Researcher: What is the target, and where does the binder sit?

Modeller: It is a DUF1937 family protein from Shimia thalassica. An 82-residue minibinder meets a largely helical patch of hydrophobic and charged side chains. All structures and binding outcomes here are computed, not measured.

Researcher: The target sequence is: MNEFSLSAWSGLIDWPMLFSEYRGTGLVMRDAALMDVVDSCRGSVAYLASPYSNIAVKPDGQWCPVRSDGAAFEAGRWAAICAVNGLTAVSPVIQTVSMMSADVGDGLCPLDQCFWADWCAPLLRACGGVVVPPIEGWRESEGVWHEVCRAVECNVPVWLLRTGAEFGEGI

The starting binder, our first baseline, is: SWAEVPKDVDDEFSDLYTRFLDVMSKVLAGDEVNGERYLREFIEAHNKLIGMLPLLPPKLAEKQYKILMGKYNEVMAFWNSR

The predicted pose of the binder on its target:
Amino acid sequence: MNEFSLSAWSGLIDWPMLFSEYRGTGLVMRDAALMDVVDSCRGSVAYLASPYSNIAVKPDGQWCPVRSDGAAFEAGRWAAICAVNGLTAVSPVIQTVSMMSADVGDGLCPLDQCFWADWCAPLLRACGGVVVPPIEGWRESEGVWHEVCRAVECNVPVWLLRTGAEFGEGI
Amino acid sequence: SWAEVPKDVDDEFSDLYTRFLDVMSKVLAGDEVNGERYLREFIEAHNKLIGMLPLLPPKLAEKQYKILMGKYNEVMAFWNSR
């Protein structure tokens, strides 16, 4: 594993510390409404950051295609919610699960976190913001944590969507 | 959530799903000699997985149903267009 890509932030998830460090910067929006993201990212692409390995791996540590497809389904559901509301949100999870499914040469390893972090980096840099949907387990996802930390270090704003964001403001 | 699923059900569903994906790949490969046999195996695996959905928590079963039907529809579209 390439520890450089997983610097001091990865493996040491600490949301309270992140919120405190970036208070007042405008880079971390908590309990956000989806329309906040739409309004801020109009004309731009949003990076949809969602859990993968904490879903795709069974309790015994084995990667599981049932759970892997489930992670892509959750990301797809939220990408569709974004699209209906006028936000172009691209998901590395949807993209990479599709790539692994088509990988006839078996050259891609689903759990090679350093490889996938490097693959995701140019996508993140091309986006005007990061949206984190309220998918169960997002707070415990090392991948989401790493993506959020990388985004704020690059002055890319992050919206952590509120529970129920799929239902609009009436909820 | 999968945490609420008994281990034997989880393991059986996971094993069937892996076979379902393997056979799906074989159907989509377009083998002119064995394609009809692979399609029958695919439909059988699909039906077994559908039959297991009542053993899953309702929200999880709904998600798995949508995934299974999406893949079923993909295979049928391929088959009908070949």
């Amino acid at each position: 594993m390439n520890e450089f890509s997983l610097s001091a932030w990865s493996g040491l998830i600490d949301w309270p510390m992140l919120f405190s460090e970036y208070r007042g910067t405008g880079l971390v929006m908590r309990d956000a409404a989806l329309m906040d993201v739409v309004d801020s990212c109009r004309g731009s692409v949003a990076y949809l950051a969602s859990p993968y390995s904490n879903i795709a791996v069974k309790p015994d540590g084995q990667w599981c295609p049932v759970r892997s497809d489930g992670a892509a389904f959750e990301a797809g559901r939220w990408a569709a919610i974004c699209a209906v509301n006028g936000l172009t949100a691209v998901s590395p999870v949807i993209q990479t699960v599709s790539m692994m499914s088509a990988d006839v040469g078996d050259g891609l390893c689903p759990l090679d976190q350093c490889f996938w972090a490097d693959w995701c980096a140019p996508l993140l840099r091309a986006c005007g913001g990061v949206v984190v949907p309220p998918i169960e387990g997002w707070r415990e996802s090392e991948g989401v944590w790493h993506e959020v930390c990388r985004a704020v270090e690059c002055n890319v704003p992050v919206w952590l969507l509120r529970t129920g964001a799929e239902f609009g403001e009436g909820i | 959530s999968w945490a609420e699923v008994p281990k034997d059900v989880d393991d059986e569903f996971s094993d069937l799903y892996t076979r379902f994906l393997d056979v799906m790949s074989k159907v989509l490969a377009g083998d002119e000699v064995n394609g009809e046999r692979y399609l029958r195996e695919f439909i059988e695996a699909h039906n077994k997985l559908i039959g297991m959905l009542p053993l899953l928590p309702p929200k999880l079963a709904e998600k798995q149903y949508k995934i299974l039907m999406g893949k079923y529809n993909e295979v049928m579209a391929f088959w009908n267009s070949r």

Binder Tyr17 touches target Pro65 and Val66 and hydrogen-bonds to Asp69; binder Lys63 touches target Phe73 and salt-bridges Glu74. Do phenylalanine in place of Tyr17 and tyrosine in place of Lys63 tighten or loosen the modelled complex?

Modeller: They loosen it greatly. Packing persists, but position 17 loses its hydrogen bond and position 63 trades its salt bridge for one. Either could matter.

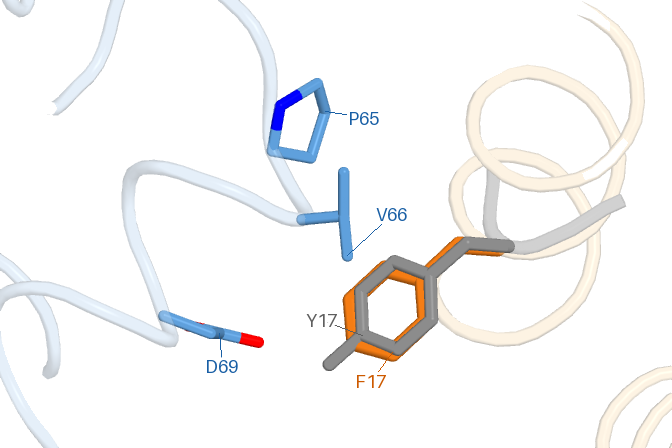
Phenylalanine in place of Tyr17 near target Pro65, Val66 and Asp69, with the old side chain gray, the new orange and target residues blue. Each close-up shows one of several predicted models, with close polar atoms joined by dashes; the description keeps to bonds found in a majority of the models.

Researcher: Would methionine in place of Leu56, a loop residue without lasting target contact, strengthen the predicted grip?

Modeller: No, it weakens sharply. No reliable pose emerges, which the contacts don't explain.

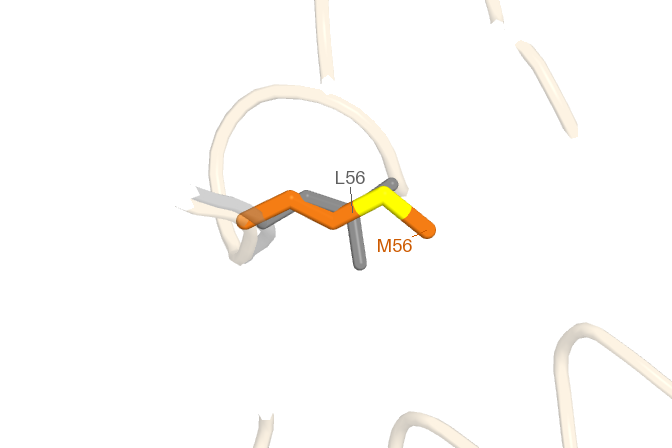
Methionine in place of Leu56, overlaid on the baseline pose.

Researcher: Does histidine in place of Leu21, which grazes target Pro65 and Asp69 from helix 1, impair predicted binding?

Modeller: No, it improves greatly, making this the baseline. Binder His21 and Thr18 both settle against target Pro65. Histidine may suit this partly polar edge better.

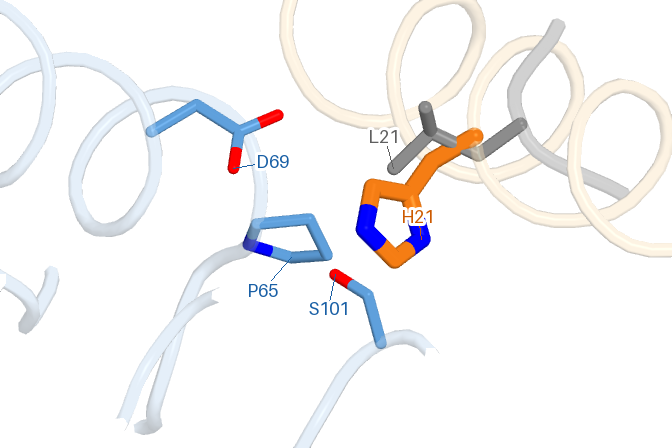
Histidine in place of Leu21 near target Pro65, Asp69 and Ser101.

Researcher: In helix 3, do valine in place of Gln64, which grazes target Val66, and leucine in place of Ile67, which touches target Phe73, tighten or loosen the modelled complex?

Modeller: They loosen it. Val64 makes no lasting contact, and Leu67 meets target Asp69 instead. Binder Phe13 and Lys63 also lose packing, suggesting a disturbed fit.

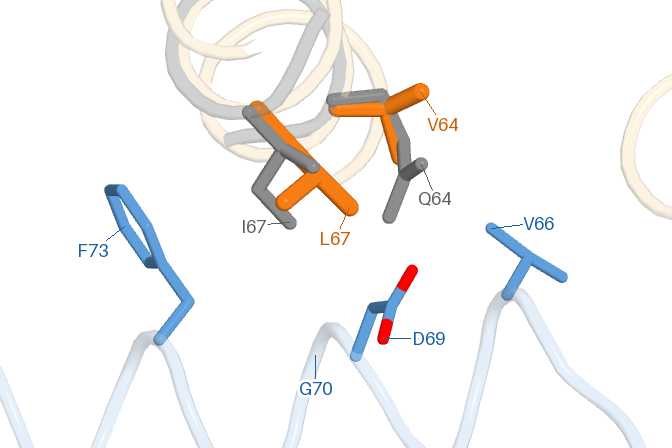
Valine and leucine in place of Gln64 and Ile67 near target Val66, Asp69 and Phe73.

Researcher: Binder Ser14 skims target Lys58, Cys64, Val66 and Arg67; binder Lys71 salt-bridges target Asp69. Would threonine in place of Ser14 and arginine in place of Lys71 strengthen the predicted grip?

Modeller: No, it weakens greatly. Those contacts persist and binder Asp10 gains a bridge to target Lys58, but Thr18 leaves target Pro65. Added bulk may shift helix 1.

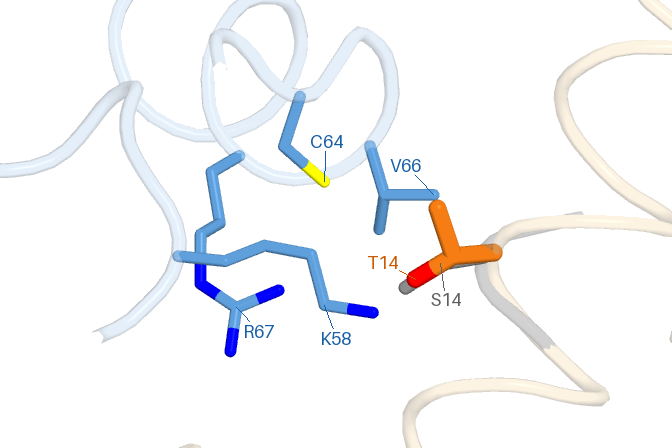
Threonine in place of Ser14 near target Lys58, Cys64, Val66 and Arg67.

Researcher: Do serine in place of Asp11, which salt-bridges target Lys58, and glutamate in place of Lys66, which touches target Phe73, impair predicted binding?

Modeller: Yes, severely. The packing survives but the bridge goes. Glutamate might also be repelled by the target's nearby acidic residues.

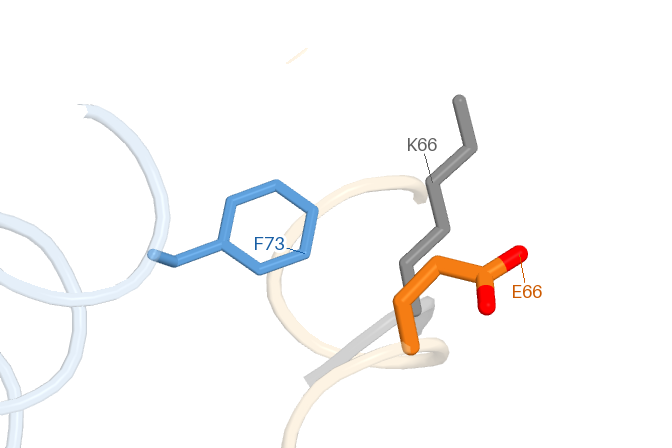
Glutamate in place of Lys66 near target Phe73.

Researcher: Do phenylalanine in place of Tyr17, target Asp69's hydrogen-bond partner, and methionine in place of Ile67, against target Phe73, tighten or loosen the modelled complex?

Modeller: They loosen it greatly, leaving no dependable pose. Disturbing both contacting helices may be too much.

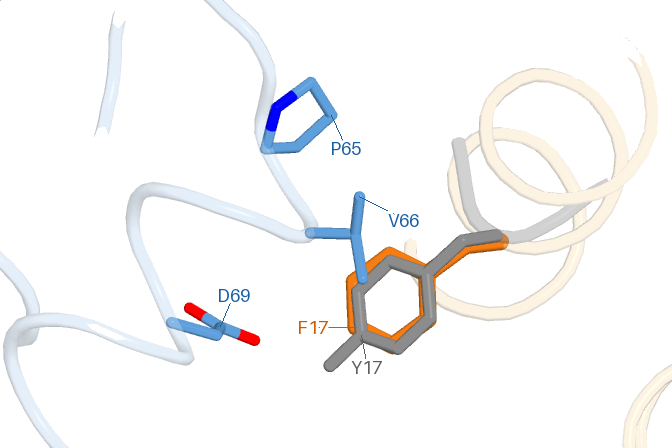
Phenylalanine in place of Tyr17 near target Pro65, Val66 and Asp69.

Researcher: Would leucine in place of Phe13, which rests on target Val66, strengthen the predicted grip?

Modeller: No, it weakens sharply. Leucine keeps that contact and binder His21 gains a hydrogen bond to target Asp69, but Thr18 leaves target Pro65. Phenylalanine's shape probably helps seat the helix.

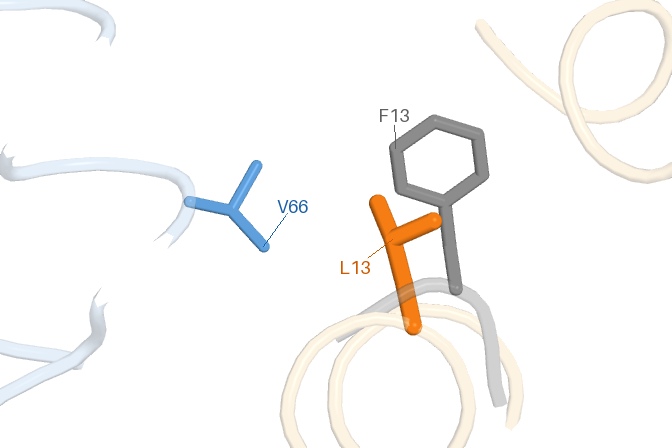
Leucine in place of Phe13 near target Val66.

Researcher: Binder Thr18 and His21 both touch target Pro65. Do isoleucine in place of Thr18 and leucine in place of His21 impair predicted binding?

Modeller: Yes, severely, and the pose becomes uncertain. Undoing the helpful histidine probably contributes; isoleucine's share is unknown.

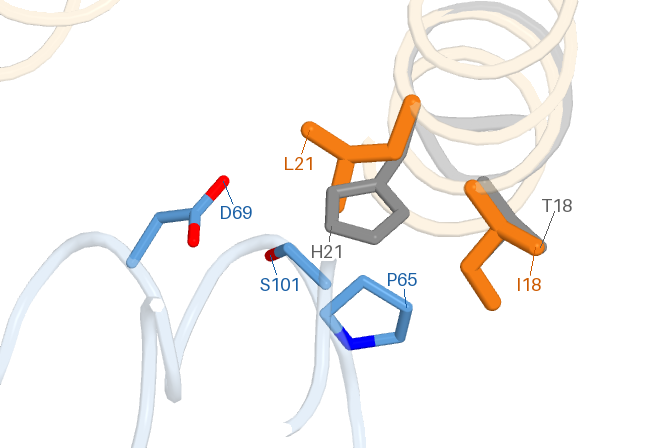
Isoleucine and leucine in place of Thr18 and His21, overlaid on the baseline pose near target Pro65, Asp69 and Ser101.

Researcher: Do threonine in place of Ile67, against target Phe73, and arginine in place of Lys71, paired with target Asp69, tighten or loosen the modelled complex?

Modeller: They loosen it greatly. Arginine keeps the salt bridge, but the smaller, polar threonine only brushes target Asp69 and Phe73. Lost hydrophobic packing plausibly contributes.

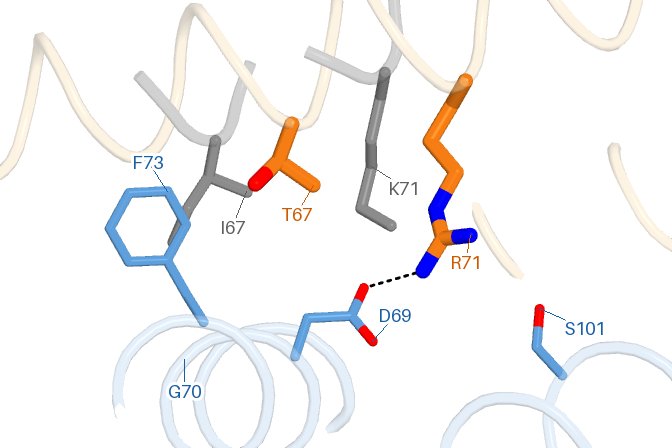
Threonine and arginine in place of Ile67 and Lys71 near target Asp69 and Phe73.

Researcher: Would tyrosine in place of Ser25, which skims target Ser101, and arginine in place of Lys66, against target Phe73, strengthen the predicted grip?

Modeller: No, it stays roughly level, so the baseline stands. Arginine keeps the packing, while tyrosine touches and hydrogen-bonds to target Ser101, without evident net benefit.

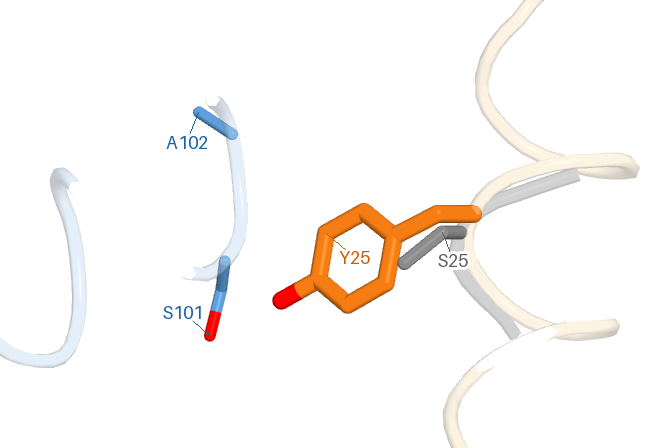
Tyrosine in place of Ser25 near target Ser101 and Ala102.

Researcher: Does alanine in place of Ser81, which lacks lasting target contact, impair predicted binding?

Modeller: No, it remains essentially intact, probably because this end of helix 3 stays outside the interface.

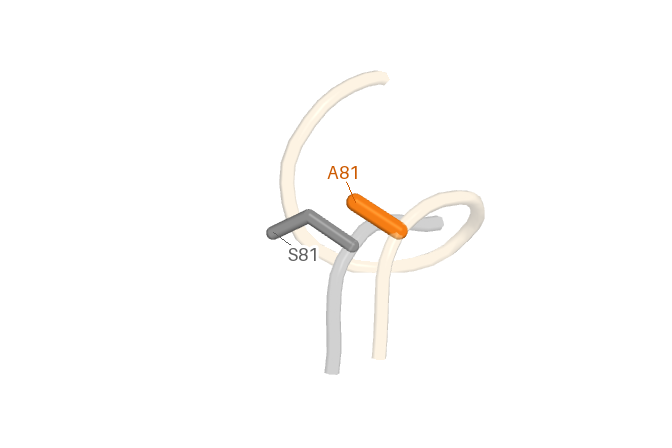
Alanine in place of Ser81, with no target residue nearby.

Researcher: Do phenylalanine in place of Tyr17, bonded to target Asp69, and alanine in place of Lys66, against target Phe73, tighten or loosen the modelled complex?

Modeller: They loosen it greatly. Both keep their packing partners, but the hydrogen bond disappears. Every Phe17 variant fares badly, implicating the hydroxyl, though none isolates it.

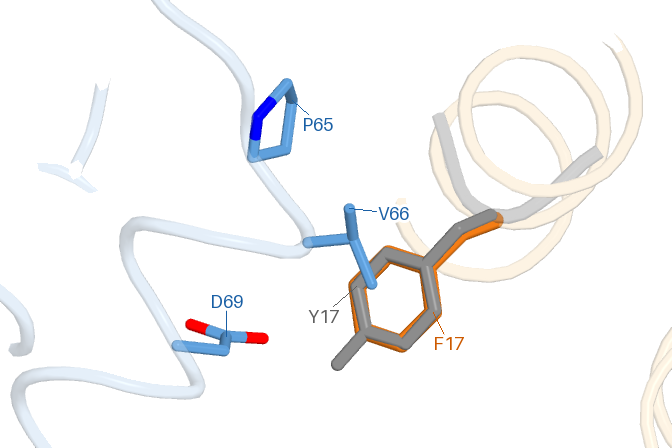
Phenylalanine in place of Tyr17 near target Pro65, Val66 and Asp69.

Researcher: Would tyrosine in place of Lys66, against target Phe73, strengthen the predicted grip?

Modeller: No, it stays about where it was, and lysine remains. Tyrosine touches the same ring, apparently serving as well as lysine's hydrocarbon stem.

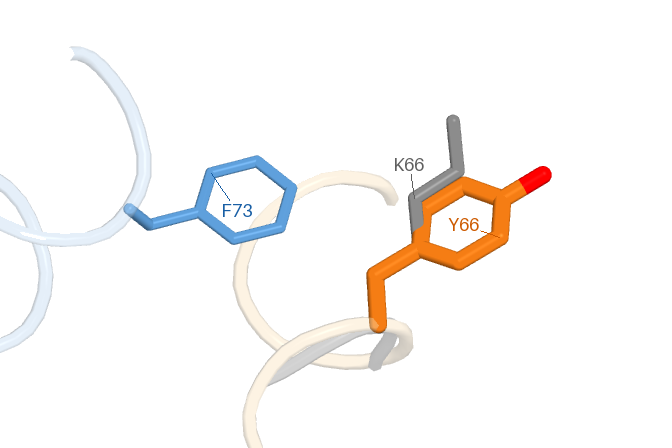
Tyrosine in place of Lys66 near target Phe73.

Researcher: Does glutamine in place of Ser14, which skims target Lys58, Cys64, Val66 and Arg67, impair predicted binding?

Modeller: Yes, severely. Glutamine hydrogen-bonds to target Lys58 and touches Cys64, but binder Thr18 leaves target Pro65. As with threonine, space may be limiting.

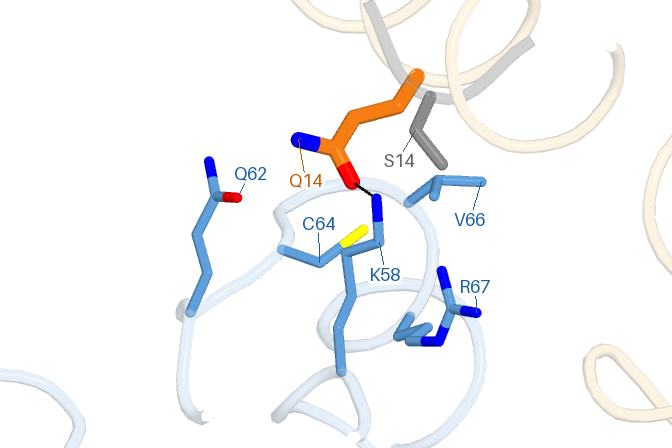
Glutamine in place of Ser14 near target Lys58, Cys64, Val66 and Arg67.

Researcher: Binder Lys63 touches target Gly70, Phe73 and Glu74, hydrogen-bonding to the glycine's backbone and salt-bridging the glutamate. Binder Gln64 grazes target Val66. Do methionine in place of Lys63 and leucine in place of Gln64 tighten or loosen the modelled complex?

Modeller: They tighten it, and both join the baseline. Met63 gives up the polar bonds but lies against target Gly70 and Phe73, Leu64 grazes target Val66, and binder Ser14 gains a hydrogen bond to target Arg67. Nonpolar side chains may sit better here, though neither earns separate credit.

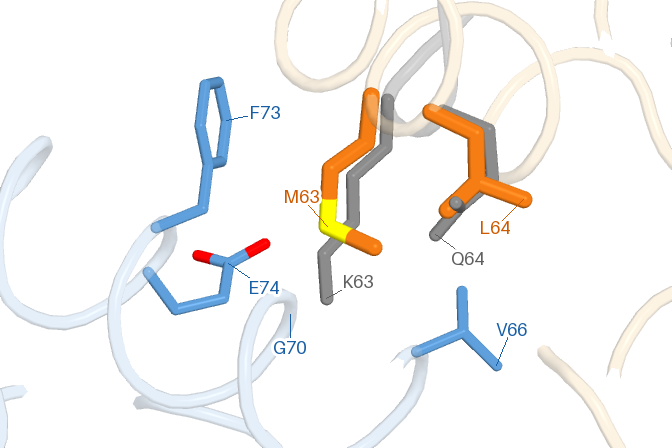
Methionine and leucine in place of Lys63 and Gln64 near target Val66, Gly70, Phe73 and Glu74.

Researcher: Would tryptophan in place of Phe13, against target Val66, and histidine in place of Lys71, paired with target Asp69, strengthen the predicted grip?

Modeller: No, it weakens greatly. Tryptophan keeps the contact, histidine reduces the salt bridge to a hydrogen bond, and binder Ser14 loses its bond to target Arg67. Bulk or lost charge could be responsible.

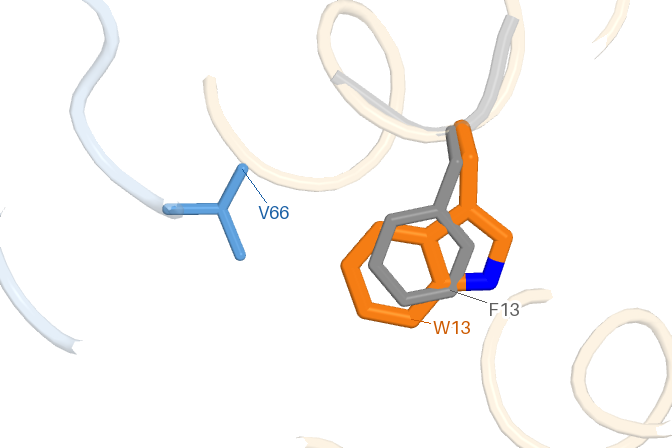
Tryptophan in place of Phe13 near target Val66.

Researcher: Does leucine in place of Trp2, a loop residue lying against target Val66 and Arg67, impair predicted binding?

Modeller: Yes, it does. Leucine reaches both partners but probably covers them less fully.

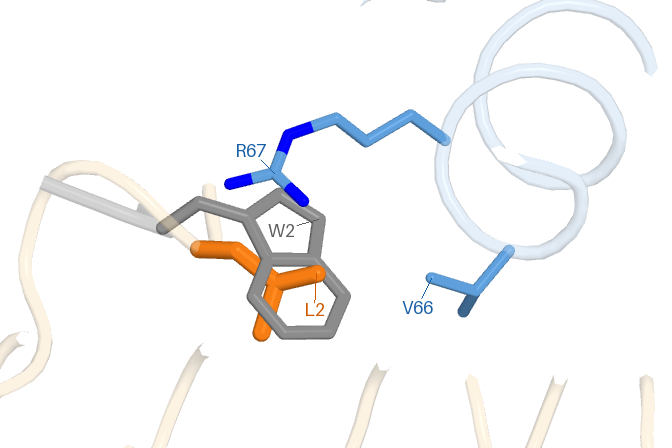
Leucine in place of Trp2 near target Val66 and Arg67.

Researcher: Which design is best overall?

Modeller: The one carrying His21, Met63 and Leu64. It is predicted to bind far better than the start, with a confidently modelled interface: SWAEVPKDVDDEFSDLYTRFHDVMSKVLAGDEVNGERYLREFIEAHNKLIGMLPLLPPKLAEMLYKILMGKYNEVMAFWNSR

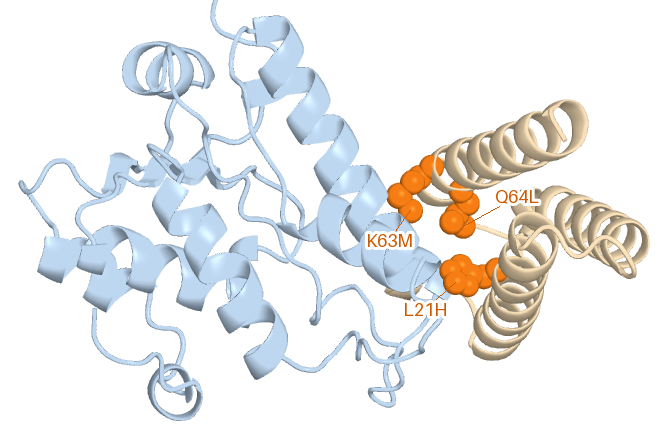
The final complex, with the target pale blue, the binder pale orange and changed side chains as orange spheres.

Researcher: What does this target want from a binder?

Modeller: The predictions favor aromatic cover of target Val66 from binder Trp2, Phe13 and Tyr17, with Thr18 and His21 against target Pro65. They favor complementary charges: binder Asp10, Asp11 and Lys71 facing target Arg67, Lys58 and Asp69, respectively, the last also taking binder Tyr17's hydrogen bond. Around target Phe73, they favor binder Ile67 and Met63, the latter accompanied by Leu64, while binder position 66 accepts lysine, tyrosine and apparently arginine.

They argue against enlarging binder Ser14 or shrinking Trp2 or Phe13. Paired replacements also caution against removing Tyr17's hydroxyl, altering Ile67 or Lys71, or losing Asp11's charge. An extra hydrogen bond need not help when existing packing is lost.